# Minibinder substitutions against a DNA/RNA non-specific endonuclease

The target was a DNA/RNA non-specific endonuclease from Gammaproteobacteria.

Target sequence: MYDVTVAHDGQPVVYSYETDHLGRVVRVQGSLALSIAETPKERDKNHRNPRTQRKYGGPVKEYDGGHLIATLFQGPAEKVNLVPQLAEQNRHGKWRRMEEKWAQHLKVDDRVDVDVFIIYNDTSETPSKFKTAYRVNDGKLIKQDFKNK

Starting binder sequence: MLSYEEARELLRRLAEELRPGESVTLRVESRYSDGRLALVTTYTLTPTKTEDGRLTYRYVYRARRVPSPRPDGETETMSITRR

Co-folded model of the target and the binder:
Amino acid sequence: MYDVTVAHDGQPVVYSYETDHLGRVVRVQGSLALSIAETPKERDKNHRNPRTQRKYGGPVKEYDGGHLIATLFQGPAEKVNLVPQLAEQNRHGKWRRMEEKWAQHLKVDDRVDVDVFIIYNDTSETPSKFKTAYRVNDGKLIKQDFKNK
Amino acid sequence: MLSYEEARELLRRLAEELRPGESVTLRVESRYSDGRLALVTTYTLTPTKTEDGRLTYRYVYRARRVPSPRPDGETETMSITRR
Repeated sequence: MYDVTVAHDGQPVVYSYETDHLGRVVRVQGSLALSIAETPKERDKNHRNPRTQRKYGGPVKEYDGGHLIATLFQGPAEKVNLVPQLAEQNRHGKWRRMEEKWAQHLKVDDRVDVDVFIIYNDTSETPSKFKTAYRVNDGKLIKQDFKNK
Repeated sequence: MLSYEEARELLRRLAEELRPGESVTLRVESRYSDGRLALVTTYTLTPTKTEDGRLTYRYVYRARRVPSPRPDGETETMSITRR
């Protein structure tokens, strides 16, 4: 009846965030792990903050409440992990493609370590840019910058 | 009985009262109906200061999901610890 159940624990994650004195996230870092036990729907159920989305992504603006660490990588549904992010870049652009590369590596048991800086040029909660860095296994540090205004 | 949102608000309030070297952690445990652990998450806030003395925070999120061949609905319990 039952096949041998693989005793496969989900890979634990630890994500560290730093804030500035205004309470805005300025850095997140950690080692990624896929959410292997979840469907896309289950991954999404707690990942949005309606107040944050309404504040940042009103009908005239092209900003989403974007996850710094996507739910695919077990990113928390917390305000510290959510920033206004350009929708074109977030969903269909370079940021999404970077995340897809991370996922491909994780599927073959590569380690992916990320370090993302969130840069602000004013006192609002909308970042002006993101400076990302990641490393696959012990490979080269790969850096990519994303304009957000 | 404390909701998740109430627990997060309490966490933030306690973090504002911390002394140097202290931290506050919210631990959330999810369990299946038969009591097996499904997910453990922790959220640890530690106050820090910039060079000019302004208050900032380090926020550490930890999560571990324990997969199950027979998943069902999950219930949560929460605790807050000041260290």

All structures and outcomes here were predicted by computation, not measured.

## Design 1: Y59M + R65K

Y59M + R65K was predicted to diminish binding greatly relative to the starting binder. Y59, on binder strand 3, had paired its backbone with target Y17 and rested against Y17 and V80, while R65 only grazed target D9 and G10. The variant could not be placed reliably. Losing the aromatic ring seemed the likelier cause, though neither substitution was tested alone.

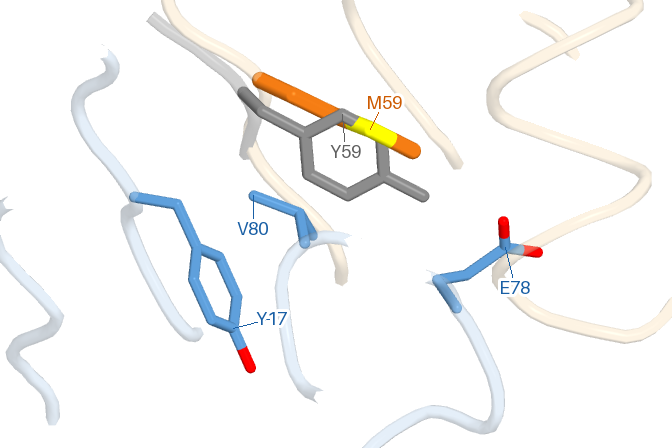
Y59M is shown near target Y17, E78 and V80, with the variant laid onto the earlier pose (old side chain gray, new one orange, target residues blue). Dashes in these pictures mark polar contacts in a single prediction; the text counts only contacts that most of the models share.

## Design 2: Y57S + Y61M

With Y57S + Y61M, predicted affinity fell sharply. Both tyrosines lay on strand 3, their backbones hydrogen-bonded to target T19 and Y15 respectively, and Y61 also leaned on target P76. No dependable pose emerged. Serine and methionine can make the same backbone bonds, so the rings may have helped hold the strand in place.

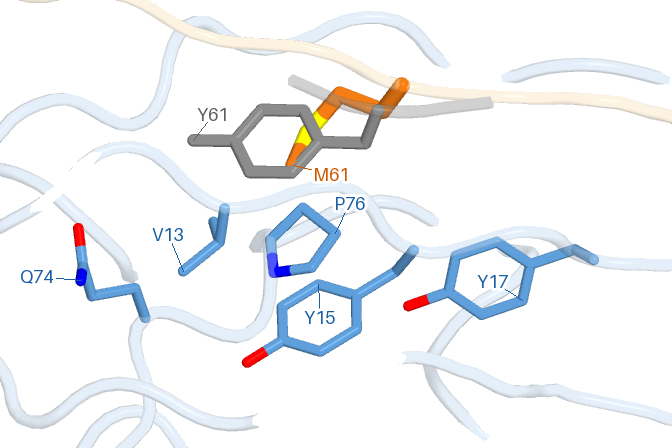
Y61M is shown with target V13, Y15, Y17, Q74 and P76.

## Design 3: A63S + R65K

A63S + R65K made the binder far less likely to bind, by the model. A63 had continued the strand pairing through a backbone bond to target V13, and the variant's placement was uncertain. A hydroxyl may fit poorly beside that valine, but R65K, shared with design 1, could also have been responsible.

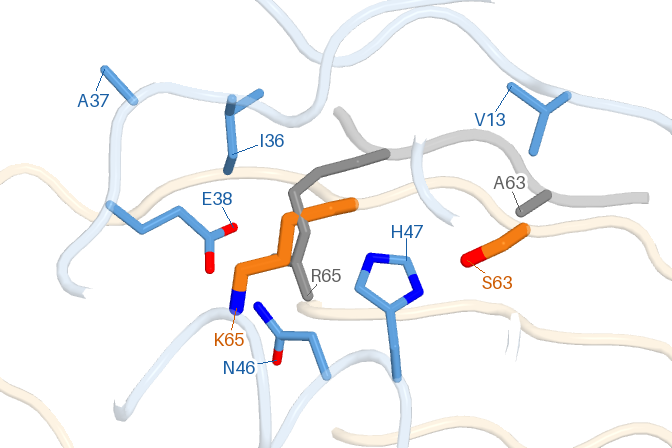
R65K and A63S are shown with target V13, I36, A37, E38, N46 and H47.

## Design 4: R8M + R54Y

R8M + R54Y gave a predicted loss. R8, on helix 1, had formed a salt bridge with target E78, whereas uncharged M8 made no lasting contact. On strand 3, Y54 still touched target H21 but lacked the hydrogen bond R54 had made to it. The binder shifted, and its T56 came away from target T19, D20 and H21, suggesting that this end of the strand had loosened.

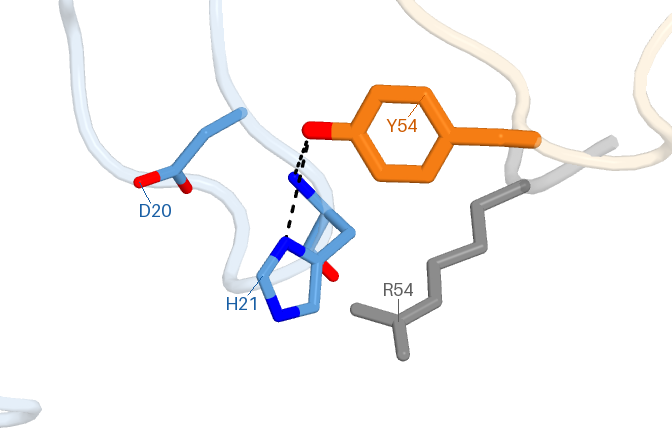
R54Y is shown beside target D20 and H21.

## Design 5: Y4K + R62Y

Y4K + R62Y was expected to yield a much weaker binder. Y4, on helix 1, had lain against target E78 and hydrogen-bonded to it, and R62 had rested on target V14. Although lysine could in principle pair with the glutamate, the model found no convincing arrangement, leaving the roles of the two substitutions unresolved.

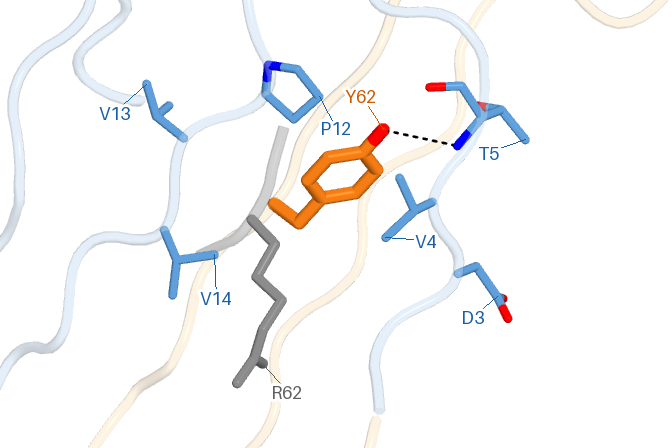
R62Y is shown with nearby target residues, including P12, V13 and V14.

## Design 6: T56N + R62I

A large predicted loss followed T56N + R62I. T56 had nestled against target T19, D20 and H21, and asparagine lacks the β-branching that suits threonine to a strand. Isoleucine looked chemically reasonable beside target V14, but without a trustworthy pose its effect could not be judged.

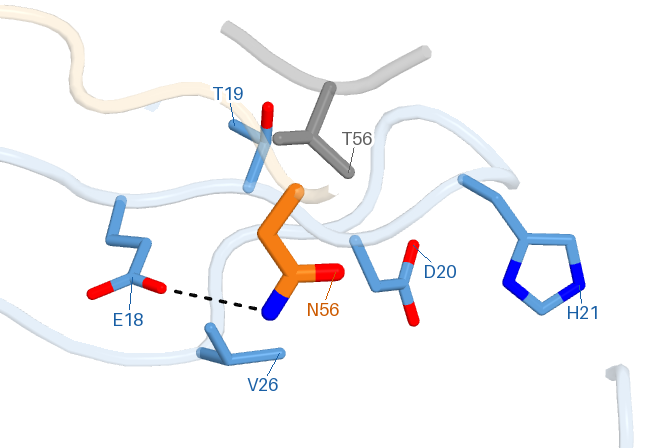
T56N is shown with target E18, T19, D20, H21 and V26.

## Design 7: R8Q + R64W

R8Q + R64W left predicted affinity about level. Q8 gave up the salt bridge and only brushed target E78. W64 lay against target P12 as the arginine had, and binder R58 gained contact with target E18. The R8 salt bridge thus appeared dispensable in this pairing, which suggested that R54Y had contributed to the loss in design 4.

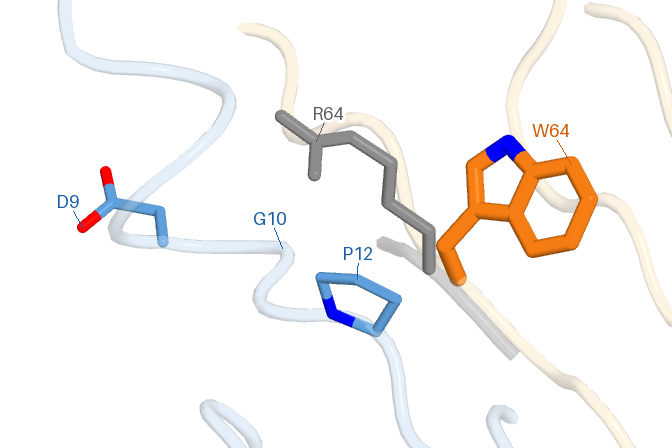
R64W is shown beside target D9, G10 and P12.

## Design 8: L45F + A63T

Predicted affinity dropped steeply with L45F + A63T, and the complex could not be modelled with confidence. L45, on strand 2, had made no stable target contact, so a bulkier ring there may have disturbed the binder's own fold. Alternatively, the site beside target V13 may have needed alanine's small, nonpolar side chain, consistent with design 3.

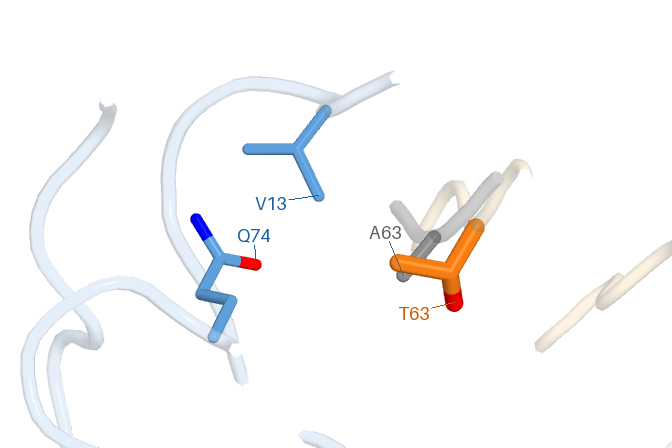
A63T is shown with target V13 and Q74.

## Design 9: L55S + R64K

L55S + R64K was predicted to diminish binding. Both leucine and serine at 55 only skimmed target D20 and H21, and K64 kept the contact with target P12. The pose moved, and binder R58 gained a hydrogen bond to target S16. These contacts did not explain the decline.

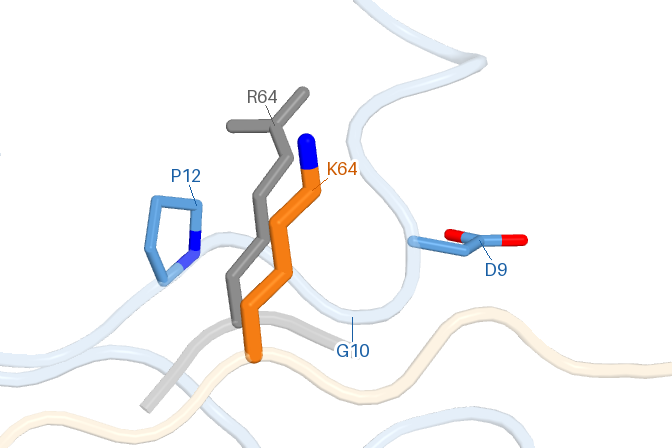
R64K is shown beside target D9, G10 and P12.

## Design 10: R54A + Y61W

R54A + Y61W was far less likely to bind, by the model, and had no reliable pose. Alanine could not supply R54's hydrogen bond to target H21, and tryptophan put a larger ring where Y61 had met target P76. Either could have mattered, since both positions had also been changed in earlier predicted losses.

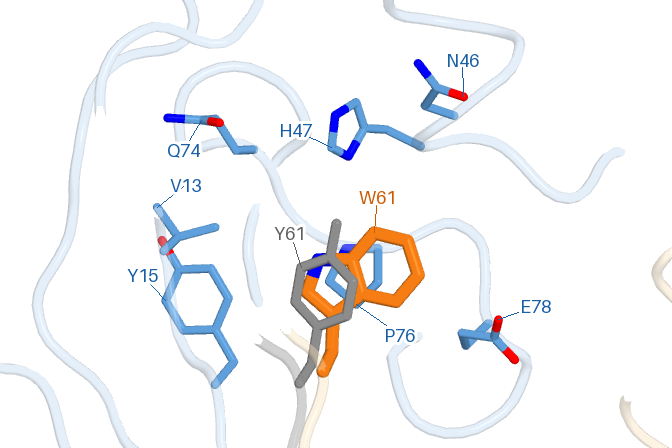
Y61W is shown with nearby target residues, including Y15, Q74, P76 and E78.

## Design 11: T48R + E76Q

T48R + E76Q was predicted to boost binding and became the parent sequence. Neither position 48 on strand 2 nor position 76 on strand 4 held a steady target contact before or after. Binder R58 gained a hydrogen bond to target S16, but that had also appeared in design 9. Both substitutions made the binder more positive, which may have suited the target's acidic residues, though the contacts gave no clear explanation.

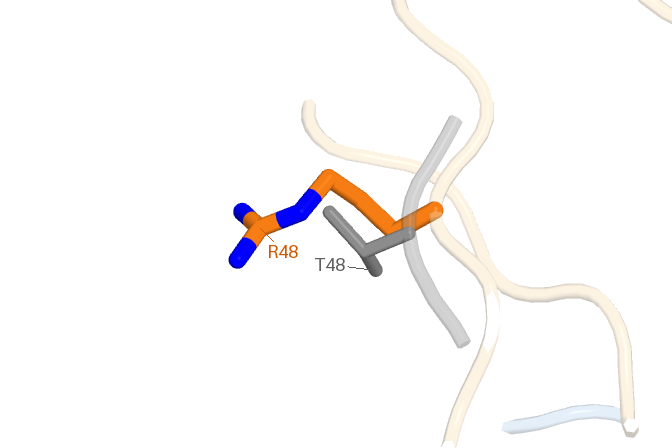
T48R is shown with no target residue close enough to be drawn.

## Design 12: R65E + V66F

Adding R65E + V66F brought a predicted gain, and both were carried forward. In the parent sequence, R65 had formed a salt bridge with target E38. E65 instead paired its backbone with target G10, hydrogen-bonded to target S35, H47 and the I36 backbone, and fitted against S35, I36 and Q74. Its carboxylate plausibly suited this cluster of hydrogen-bond donors.

F66 reached target D9, where valine had made no lasting contact. As the pose shifted, binder R64 formed a salt bridge with D9, and binder P67 settled against target A7 and H8. The interface grew at this end of strand 3, but the credit could not be divided between the substitutions.

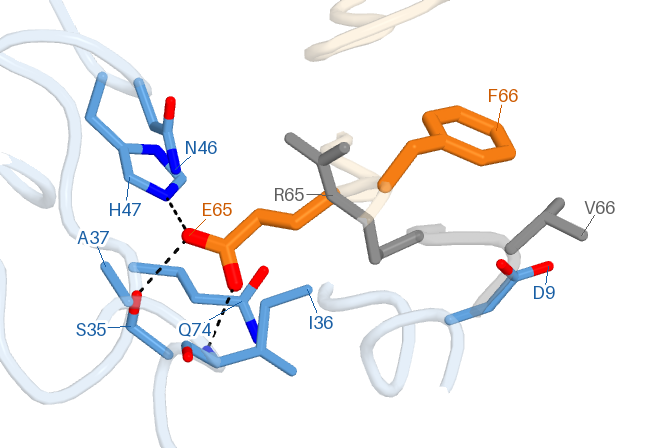
R65E and V66F are shown with nearby target residues, including D9, S35, I36, H47 and Q74.

## Design 13: Y43S + R48Y

Y43S + R48Y made little difference to predicted binding, so the parent sequence was kept. On strand 2, serine lost the contact Y43 had made with target E78. R48, which by then formed a salt bridge with target E18, gave way to a tyrosine that hydrogen-bonded to the target T19 backbone. Binder T56 gained hydrogen bonds to target T19 and D20, while R58 lost its bond to target S16. These changes may have roughly cancelled.

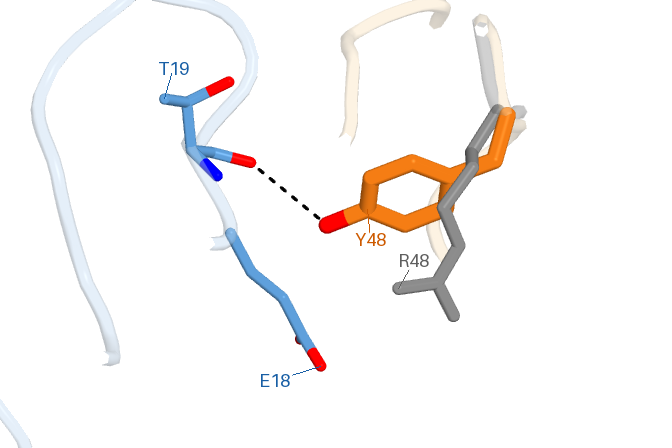
R48Y is shown beside target E18 and T19.

## Design 14: Y43R + T50D

Y43R + T50D was expected to give a stronger binder, and it became the new parent sequence. Where Y43 had simply touched target E78, R43 formed a salt bridge with it. D50 only grazed target H21, and T50 had made no steady contact. The added charge pairing was the more evident explanation, although Y43R was not tested alone.

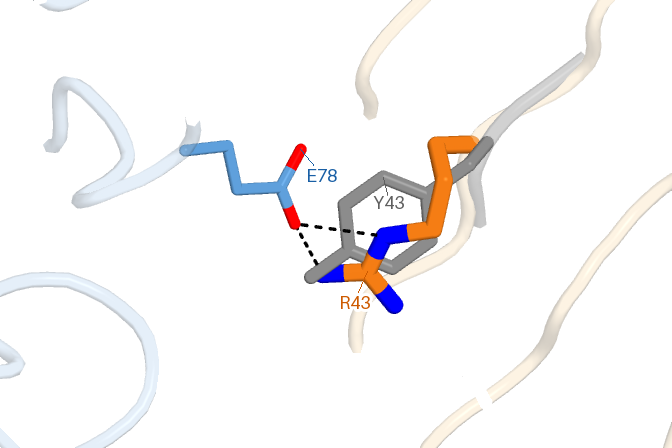
Y43R is shown beside target E78.

## Design 15: E5R + R62H

Predicted affinity held roughly steady with E5R + R62H, and neither was retained. E5, on helix 1, had been only marginally in touch with target N49 and R51, and R5 made no persistent contact. H62 lay against target V14 as arginine had, suggesting that this contact did not require arginine.

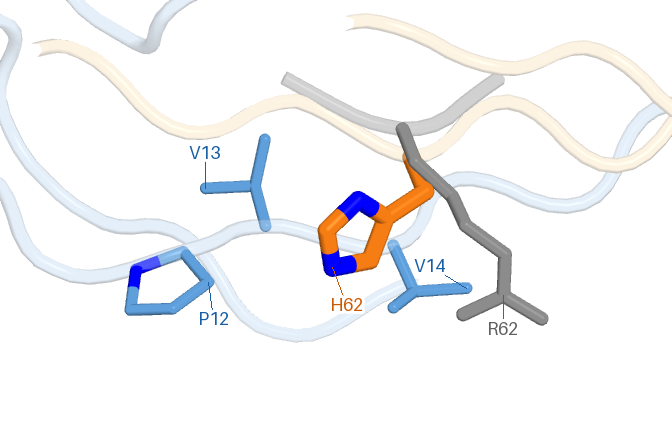
R62H is shown with target P12, V13 and V14.

## Design 16: R58L + E65H

R58L + E65H produced no clear predicted gain or loss, leaving the parent sequence in place. L58 lost the hydrogen bond to target S16, and H65 kept only the contact with target I36. The pose shifted, separating binder R64 and F66 from target D9, and P67 from target A7. The contacts did not explain why this cost so little, and the result cautioned against treating E65's hydrogen bonds as essential.

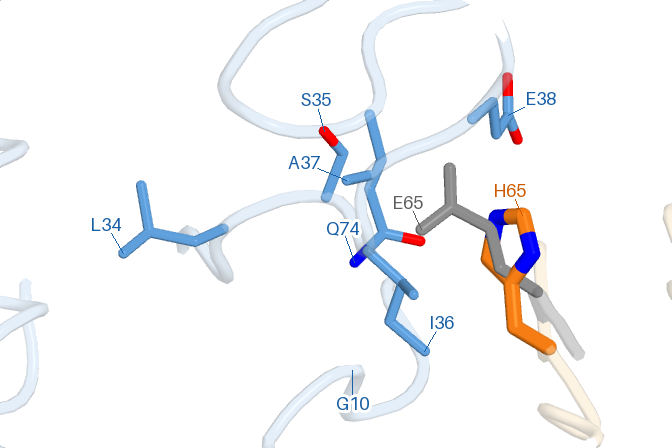
E65H is shown with nearby target residues, including G10, S35, I36 and Q74.

## Final sequence and target preferences

Design 14 was the best overall and was expected to be a much stronger binder than the starting sequence, with a confidently modelled interface. It carried Y43R + T48R + T50D + R65E + V66F + E76Q.

Final binder sequence: MLSYEEARELLRRLAEELRPGESVTLRVESRYSDGRLALVTTRTLTPRKDEDGRLTYRYVYRAREFPSPRPDGETQTMSITRR

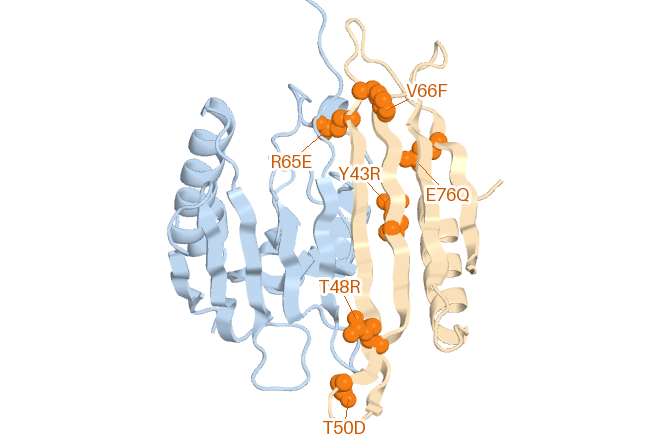
The whole final complex is shown with the target pale blue, the binder pale orange and side chains that differ from the start as orange spheres.

The predictions favored a binder strand paired along the target's own, with binder Y57, Y59, Y61 and A63 bonded through their backbones to target T19, Y17, Y15 and V13. They favored keeping those tyrosines, a small nonpolar residue at 63, and R54 and T56 near target H21.

Around target E78, the predictions favored hydrogen-bond donors and positive charge, supplied by binder Y4, Y59, R8 and R43. At the far end of strand 3, they favored E65 and F66 together, reaching target S35, I36, H47 and D9. There was some latitude, since glutamine at 8, tryptophan at 64, and histidine at 62 or 65 each appeared in designs with little predicted change.

The main thing to avoid was replacing binder Y57, Y59, Y61 or A63, as every design that did so showed a large predicted loss. Changes at Y4, R54, L55 and T56, along with L45F, R62Y, R62I, R64K and R65K, also appeared only in predicted losses. Because substitutions always came in pairs, each of these preferences remained an inference.